# Side-chain replacements in a minibinder for RsfS

Our target is the bacterial ribosomal silencing factor RsfS.

Target sequence: MSKQTEPWYVREAGASFRLAELAAHAIVAKKGEDVLVLDLRGRSDVADFFVLGTGLSNIQVESIGRSVSEELAGAGHEPLHTEGFESSNWILLDYVDVIVHVMKSRIRDYYRLERLWSDAGRCEVGLDYFRRPEVAGRHPDLPLVRRDAAAAGEHEAEEGP

Starting binder sequence: MEFIMFKVAIELLLEKLEKKSDKDKNRKTLKKAYEEFTKDMKENGIIKKPDITAEEFYELYLKRKKR

Structure prediction before any mutation:
Amino acid sequence: MSKQTEPWYVREAGASFRLAELAAHAIVAKKGEDVLVLDLRGRSDVADFFVLGTGLSNIQVESIGRSVSEELAGAGHEPLHTEGFESSNWILLDYVDVIVHVMKSRIRDYYRLERLWSDAGRCEVGLDYFRRPEVAGRHPDLPLVRRDAAAAGEHEAEEGP
Amino acid sequence: MEFIMFKVAIELLLEKLEKKSDKDKNRKTLKKAYEEFTKDMKENGIIKKPDITAEEFYELYLKRKKR
């Protein structure tokens, strides 16, 4: 094991980071792309973390946004408010310490929100993220933690439509 | 409360403008940039209306710059 550097999120135990991981999970579970957690602590008073995700269409962006709302509600978290569902070009869900942004790829590329804090800690969240032992330990019951890697990353059916 | 998306977008615009040449950063030019940026946000369905005036944006820009 390398001793040089450990990503900042490996041992992060704070409740707001775990909430950010739940939101990221909801995005990945709906096939959201470019999922990123930004650590804004000490850099912004807006939130502790942003969670960014990308959808391919307005319909997918809306589906992802509703997935975040549903999954976090199941964990006992309701948003303070939401913005952007009407057009679903950019949906924002405000959980106070965590703000979730789900955008179409064109909108994500145009505004480049993550550049605003280019020196912030970054945690890229893909399917492999939830297989890491430290993540599994924080979230043992999440579907992507419990799934077989092959099933979680691909269609499960023995035959696709 | 409602306009967090707008606040985030305004921070993006402020950062972008701070990187431009000082020659291109006067009251008229900055207010025009704000008006174009907010018009684009409205057309993209990001906001329904801007939360502040172009003059207020200019004042935010000045505050963000050091004295």

Every structure and binding outcome here is a computer prediction, not a laboratory measurement.

Round 1. We begin with Phe37Ile, in the binder's second helix, where the phenylalanine rests against the target's Tyr111. The prediction is that this variant will lose affinity. The model finds no reliable placement for it, so we can only suppose that a shorter, branched side chain stands in poorly for the ring. The starting sequence remains our working design.

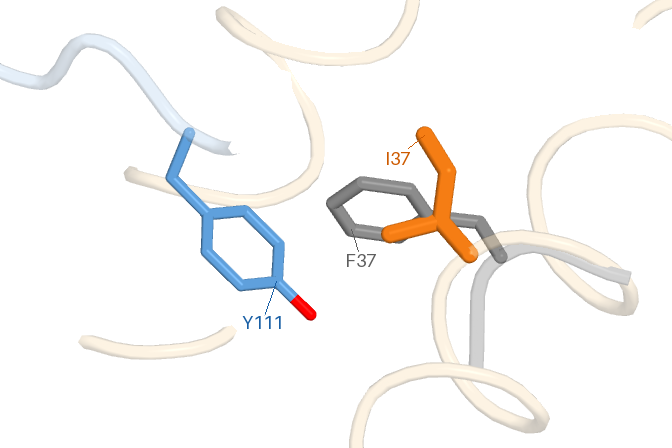
Phe37Ile overlaid on the earlier pose, with the old side chain gray, the new one orange and target Tyr111 blue. Dashes in these pictures mark polar contacts in a single prediction; only those that persist from model to model count as bonds in the text.

Round 2. Leu14Phe changes a first-helix residue that has no lasting contact with RsfS. The variant shows essentially unchanged predicted binding. Phenylalanine finds no steady partner either, which probably explains why it matters so little. We keep leucine.

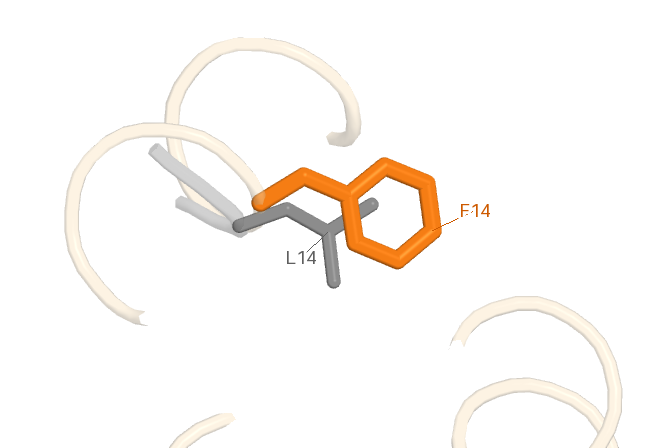
Leu14Phe, with no target residue near enough to draw.

Round 3. Now take Ile4Val+Leu12Gln+Asn26Ser. In the first helix, Ile4 touches target His81, Leu92, Asp94 and Ile99, while Leu12 meets target Leu113 and Leu116; Asn26, in a binder loop, has no steady partner. Adding these replacements should, by the model, make little difference to binding. Valine gives up Asp94 and Ile99, while glutamine leaves Leu113 and hydrogen-bonds to the backbone of target Tyr111. Gains and losses may cancel, and we adopt none of the three.

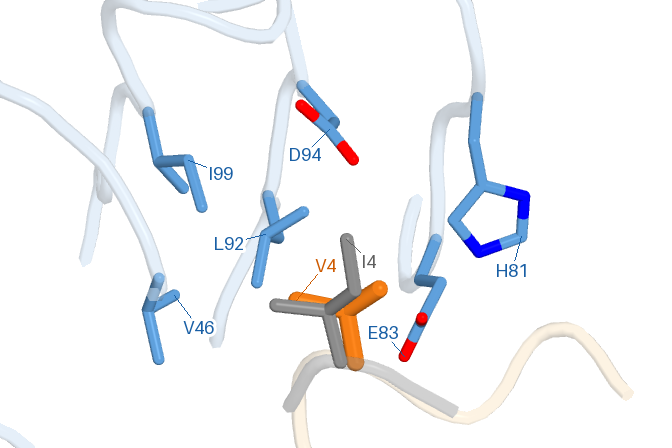
Ile4Val among target His81, Leu92, Asp94 and Ile99.

Round 4. Ile4Phe puts a ring where isoleucine lies on the target's strands and makes a backbone hydrogen bond with its Glu83. This is expected to leave affinity about the same. The ring trades target His81 and Asp94 for Val46 and Phe50, while binder Val8 loses Phe50. Packing seems merely redistributed, and the working design stands.

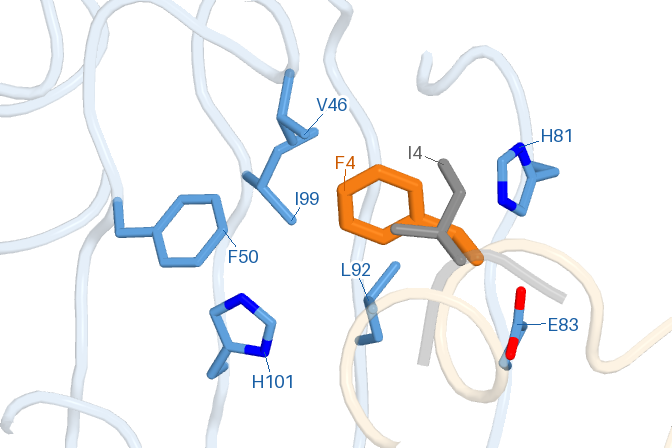
Ile4Phe with target Val46, Phe50, Leu92 and Ile99.

Round 5. Ile4Thr places a small polar side chain at that same site, over target His81, Leu92, Asp94 and Ile99. The model says this variant will gain a great deal of affinity. Yet threonine only grazes the target, so its own contacts do not explain the gain. Binder Phe3 picks up target Val46 and Phe50, and binder Glu2 reaches target Leu80, suggesting that the start of the chain settles differently. We carry Thr4 forward.

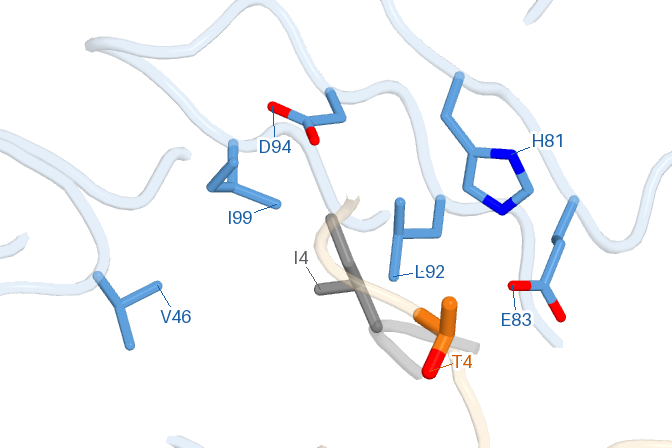
Ile4Thr beside target His81, Glu83, Leu92 and Asp94.

Round 6. Phe3Tyr+Val8Ile+Glu11Ile spans the binder's opening loop and first helix. Phe3 sits among target Val46, Phe50, Leu92 and Ile99, Val8 touches target Trp90, and Glu11 brushes target Leu116. The variant shows poorer computed binding. Tyrosine loses Phe50 and Leu92, and binder Ile8 shifts to target His101. A hydroxyl may be unwelcome in that oily patch, though we cannot separate the three effects. We leave them behind.

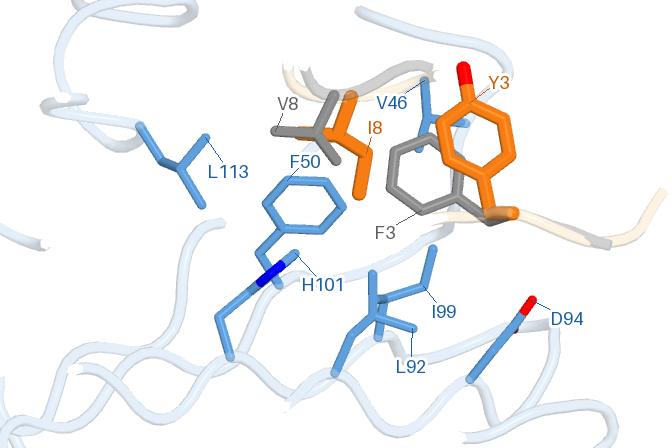
Phe3Tyr and Val8Ile near target Val46, Phe50, Leu92 and His101.

Round 7. Phe3Ser removes the ring from that same hydrophobic patch, at a residue that also has a backbone hydrogen bond with target Asp94. By prediction, adding it should make binding tighter. Serine hydrogen-bonds to target Glu83, and binder Thr4 now bonds to both Glu83 and Asp94 while leaning on target Leu92. These polar links plausibly outweigh the lost packing. Ser3 joins the working design.

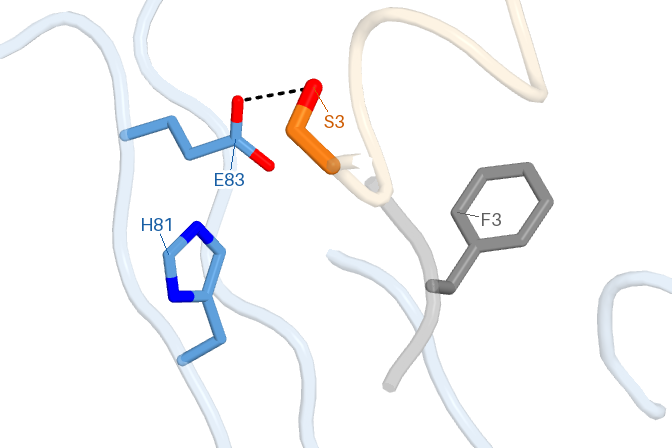
Phe3Ser with target His81 and Glu83, the old binder overlaid on the new pose.

Round 8. Thr4Leu exchanges the threonine, with its hydrogen bond to target Asp94, for a larger hydrocarbon side chain. This is expected to lower affinity. Leucine reaches target Ile99 but has no hydroxyl to offer Asp94, and the added packing apparently cannot replace a compact polar fit. Threonine stays.

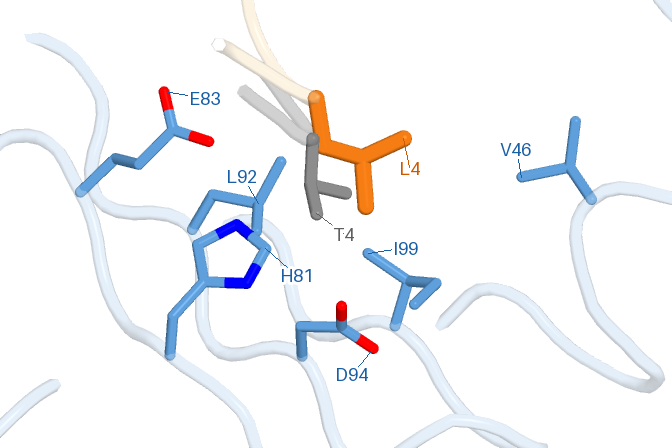
Thr4Leu among target Glu83, Leu92, Asp94 and Ile99.

Round 9. Leu12Pro falls within the first helix, where leucine now nestles against target Trp90, Tyr111 and Leu113. The variant will, the model predicts, lose much of its affinity. Proline touches target Leu116 and Trp117 instead. Besides leaving the original cluster, it lacks the backbone amide hydrogen a helix uses, so it probably strains the fold. We discard it.

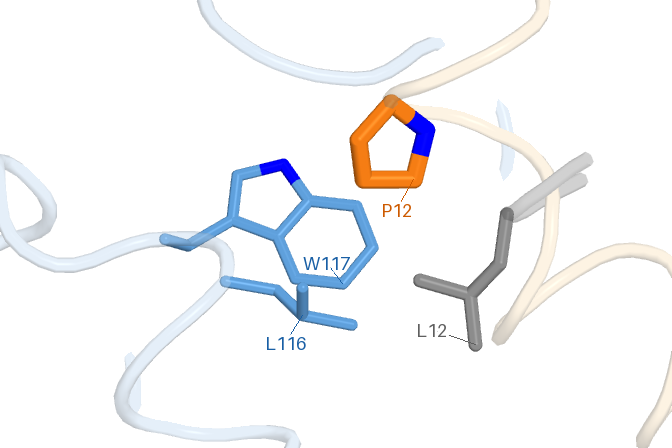
Leu12Pro with target Leu116 and Trp117, the old binder overlaid on the new pose.

Round 10. Phe37Gln+Met41Trp+Ile46Leu alters the second helix and the following loop. On the target, Phe37 contacts Tyr111, Met41 contacts Trp90 and Tyr111, and Ile46 contacts Trp90 and Ile107. This variant shows far poorer modelled binding. Glutamine and tryptophan hydrogen-bond to target Tyr110 and Tyr111 respectively, but binder Asn44 loses Ile107 and its bond to Tyr111, and binder Leu12 loses Trp90. Together the replacements seem to upset a close fit, and none is kept.

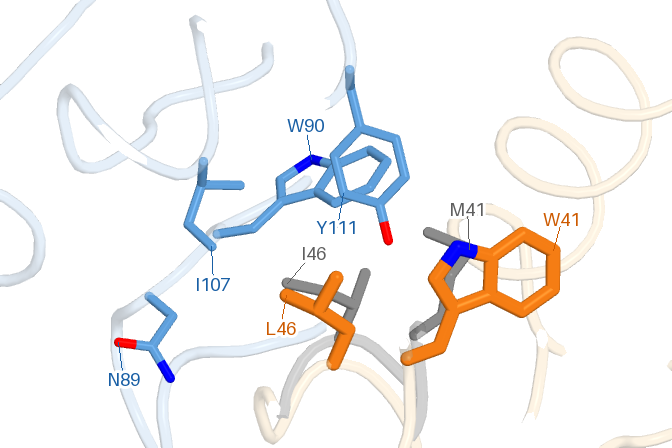
Ile46Leu and Met41Trp beside target Asn89, Trp90, Ile107 and Tyr111.

Round 11. Thr4His tries a polar ring where threonine touches target Leu92 and bonds to target Asp94. Adding it should make predicted binding much weaker. Histidine still bonds to Asp94, but moves its packing from Leu92 to target His81. So a hydrogen bond alone appears insufficient, and small size probably matters too. We retain threonine.

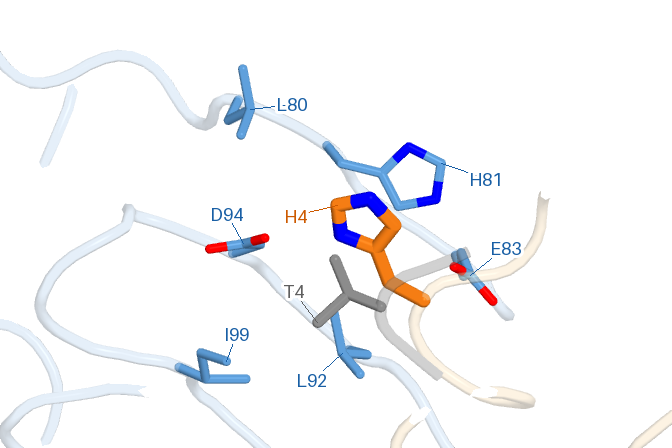
Thr4His with target His81, Glu83, Leu92 and Asp94.

Round 12. Ile46Glu changes the loop residue lying against target Trp90 and Ile107. It is expected to lower affinity sharply. Glutamate loses Ile107 and hydrogen-bonds to target Tyr111, while binder Asn44 loses its bond to that tyrosine. The likely cost is stripping water from a charge among hydrophobic neighbours. Isoleucine stays.

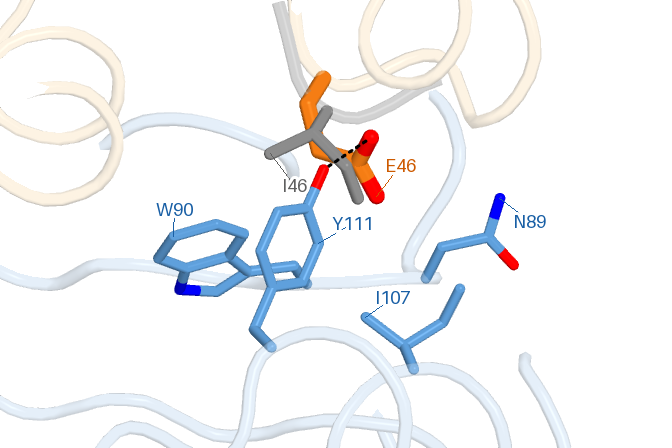
Ile46Glu among target Asn89, Trp90, Ile107 and Tyr111.

Round 13. Phe37Leu takes us back to the second-helix ring on target Tyr111. In the model, this variant will suffer a large loss of affinity. Leucine scarcely reaches the tyrosine, and binder Leu12 loses both it and target Trp90. Since isoleucine also fared worse here, hydrophobicity alone seems inadequate; the ring may brace the surrounding side chains. We keep it.

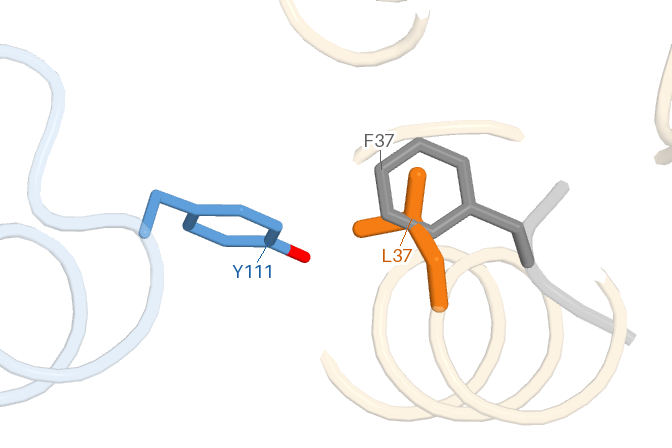
Phe37Leu next to target Tyr111.

Round 14. Consider Val8Ile+Glu11Phe+Phe37Leu. Val8 currently meets target Trp90 and His101, Glu11 skims target Val46 and Leu116, and Phe37 lies on target Tyr111. The variant shows much poorer predicted binding. On the target, isoleucine finds Phe50, the new phenylalanine finds Val46 and Trp117, and leucine does reach Tyr111. Phe37Leu was costly alone and may account for this loss too. The working design is unchanged.

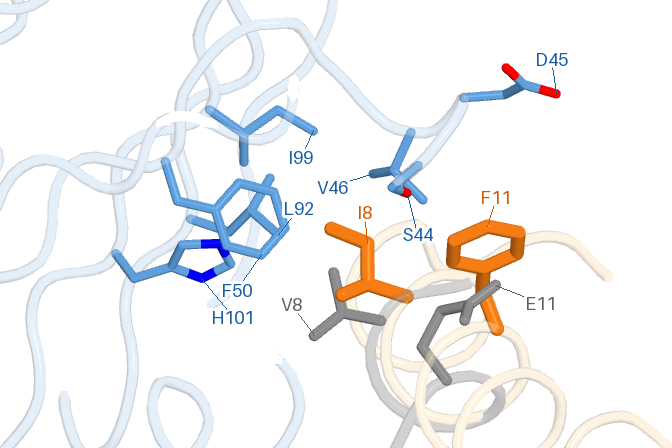
Val8Ile and Glu11Phe near target Val46, Phe50 and His101.

Round 15. In Met5Phe+Lys48Glu+Pro50Val, the first-helix methionine covers target Trp90 and Leu92, the loop lysine forms a salt bridge with target Glu86, and the proline has no stable contact. Adding these should make computed binding far weaker. Phenylalanine keeps methionine's partners, but binder Glu48 now faces the equally negative Glu86. Repulsion is a plausible cause, although the bulkier ring or a looser loop could contribute. We take none forward.

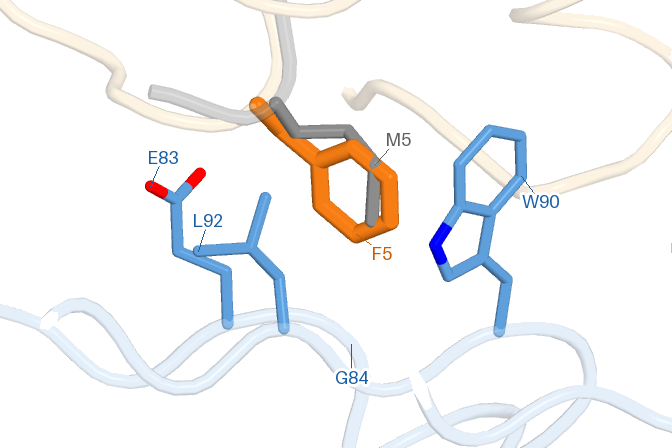
Met5Phe against target Glu83, Gly84, Trp90 and Leu92.

Round 16. Next comes Leu12Met+Glu15Lys+Lys66Ala. Leu12 contacts target Trp90, Tyr111 and Leu113; Glu15, a turn along, touches target Leu116; and Lys66, in the third helix, has no steady partner. The combination is expected to raise affinity. Methionine keeps leucine's contacts and adds Leu116, which binder Lys16 also reaches, while binder Lys15 and Glu11 gain target Trp117. Broader packing may explain the improvement, but no single replacement can claim it. All three enter the working design.

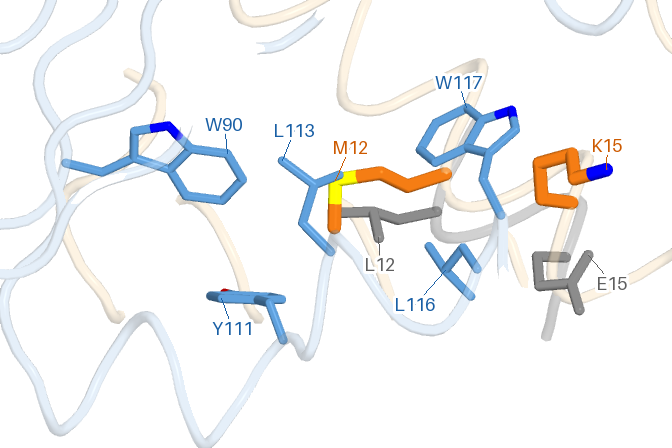
Leu12Met and Glu15Lys with target Trp90, Tyr111, Leu113, Leu116 and Trp117.

Round 17. Met12Glu replaces the methionine spanning target Trp90, Tyr111, Leu113 and Leu116. The prediction is that this variant will lose a great deal of affinity. Glutamate holds only Tyr111 and Leu116. Neutral glutamine was tolerated here, albeit in an earlier design and with other replacements, so burying a charge is the likely problem. Methionine stays.

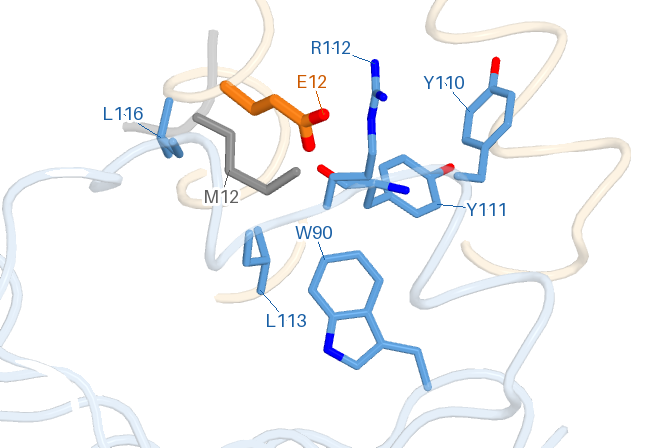
Met12Glu among target Trp90, Tyr111, Leu113 and Leu116.

Round 18. Lys7Arg swaps one positive side chain for another at a first-helix position that just grazes target Val46. The variant shows about the same modelled binding. Arginine makes only glancing contact with target Asp45, Val46 and Asp94, probably too little to matter, and we keep lysine.

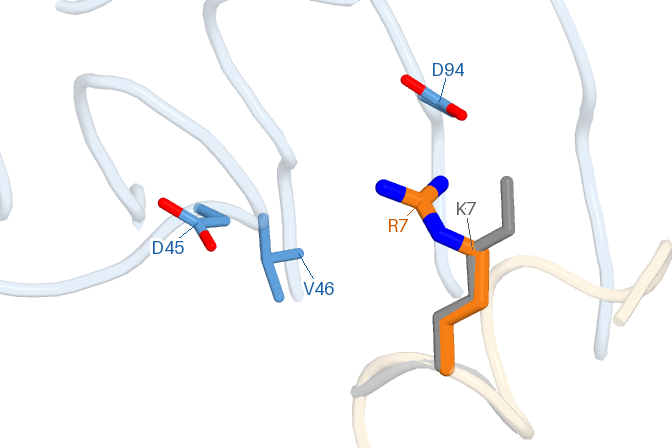
Lys7Arg near target Asp45, Val46 and Asp94.

Our best design overall therefore carries Phe3Ser+Ile4Thr+Leu12Met+Glu15Lys+Lys66Ala. It is predicted to bind far better than the start, with a confidently modelled interface.

Final sequence: MESTMFKVAIEMLLKKLEKKSDKDKNRKTLKKAYEEFTKDMKENGIIKKPDITAEEFYELYLKRKAR

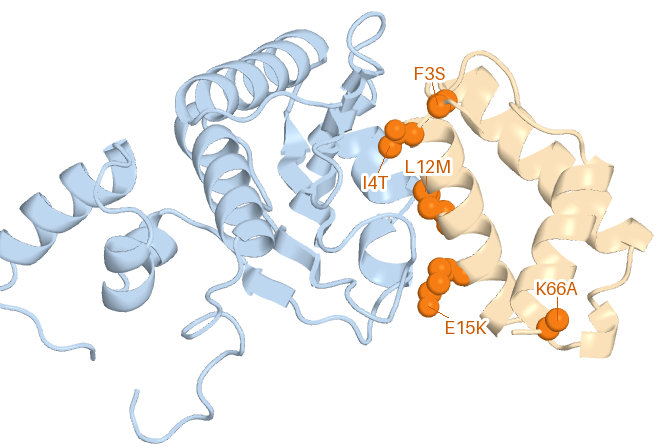
The final complex, with the target pale blue, the binder pale orange and side chains that differ from the start as orange spheres.

So what does RsfS want from a binder? At the start of the chain, the predictions favor small hydroxyl-bearing residues, Ser3 and Thr4, which between them hydrogen-bond to target Glu83 and Asp94. Beyond these, they favor hydrophobic side chains: binder Met5, Met12 and Ile46 around target Trp90, binder Val8 on target Phe50, and binder Met41 on target Tyr111. They also prefer phenylalanine at binder position 37, although it is not among the final model's steady contacts.

Along the edge, binder Glu11, Lys15 and Lys16 together cover target Leu116 and Trp117. Binder Asp40, Asn44 and Gly45 supply further hydrogen bonds, though no round tests replacing them.

The predictions argue against leucine or histidine at binder position 4, proline at 12, negative charge at 12 or 46, and smaller aliphatic side chains at 37. Less certainly, they disfavor an acid opposite target Glu86. Throughout, they seem to reward side chains whose size and polarity suit the site more than those that simply add contacts.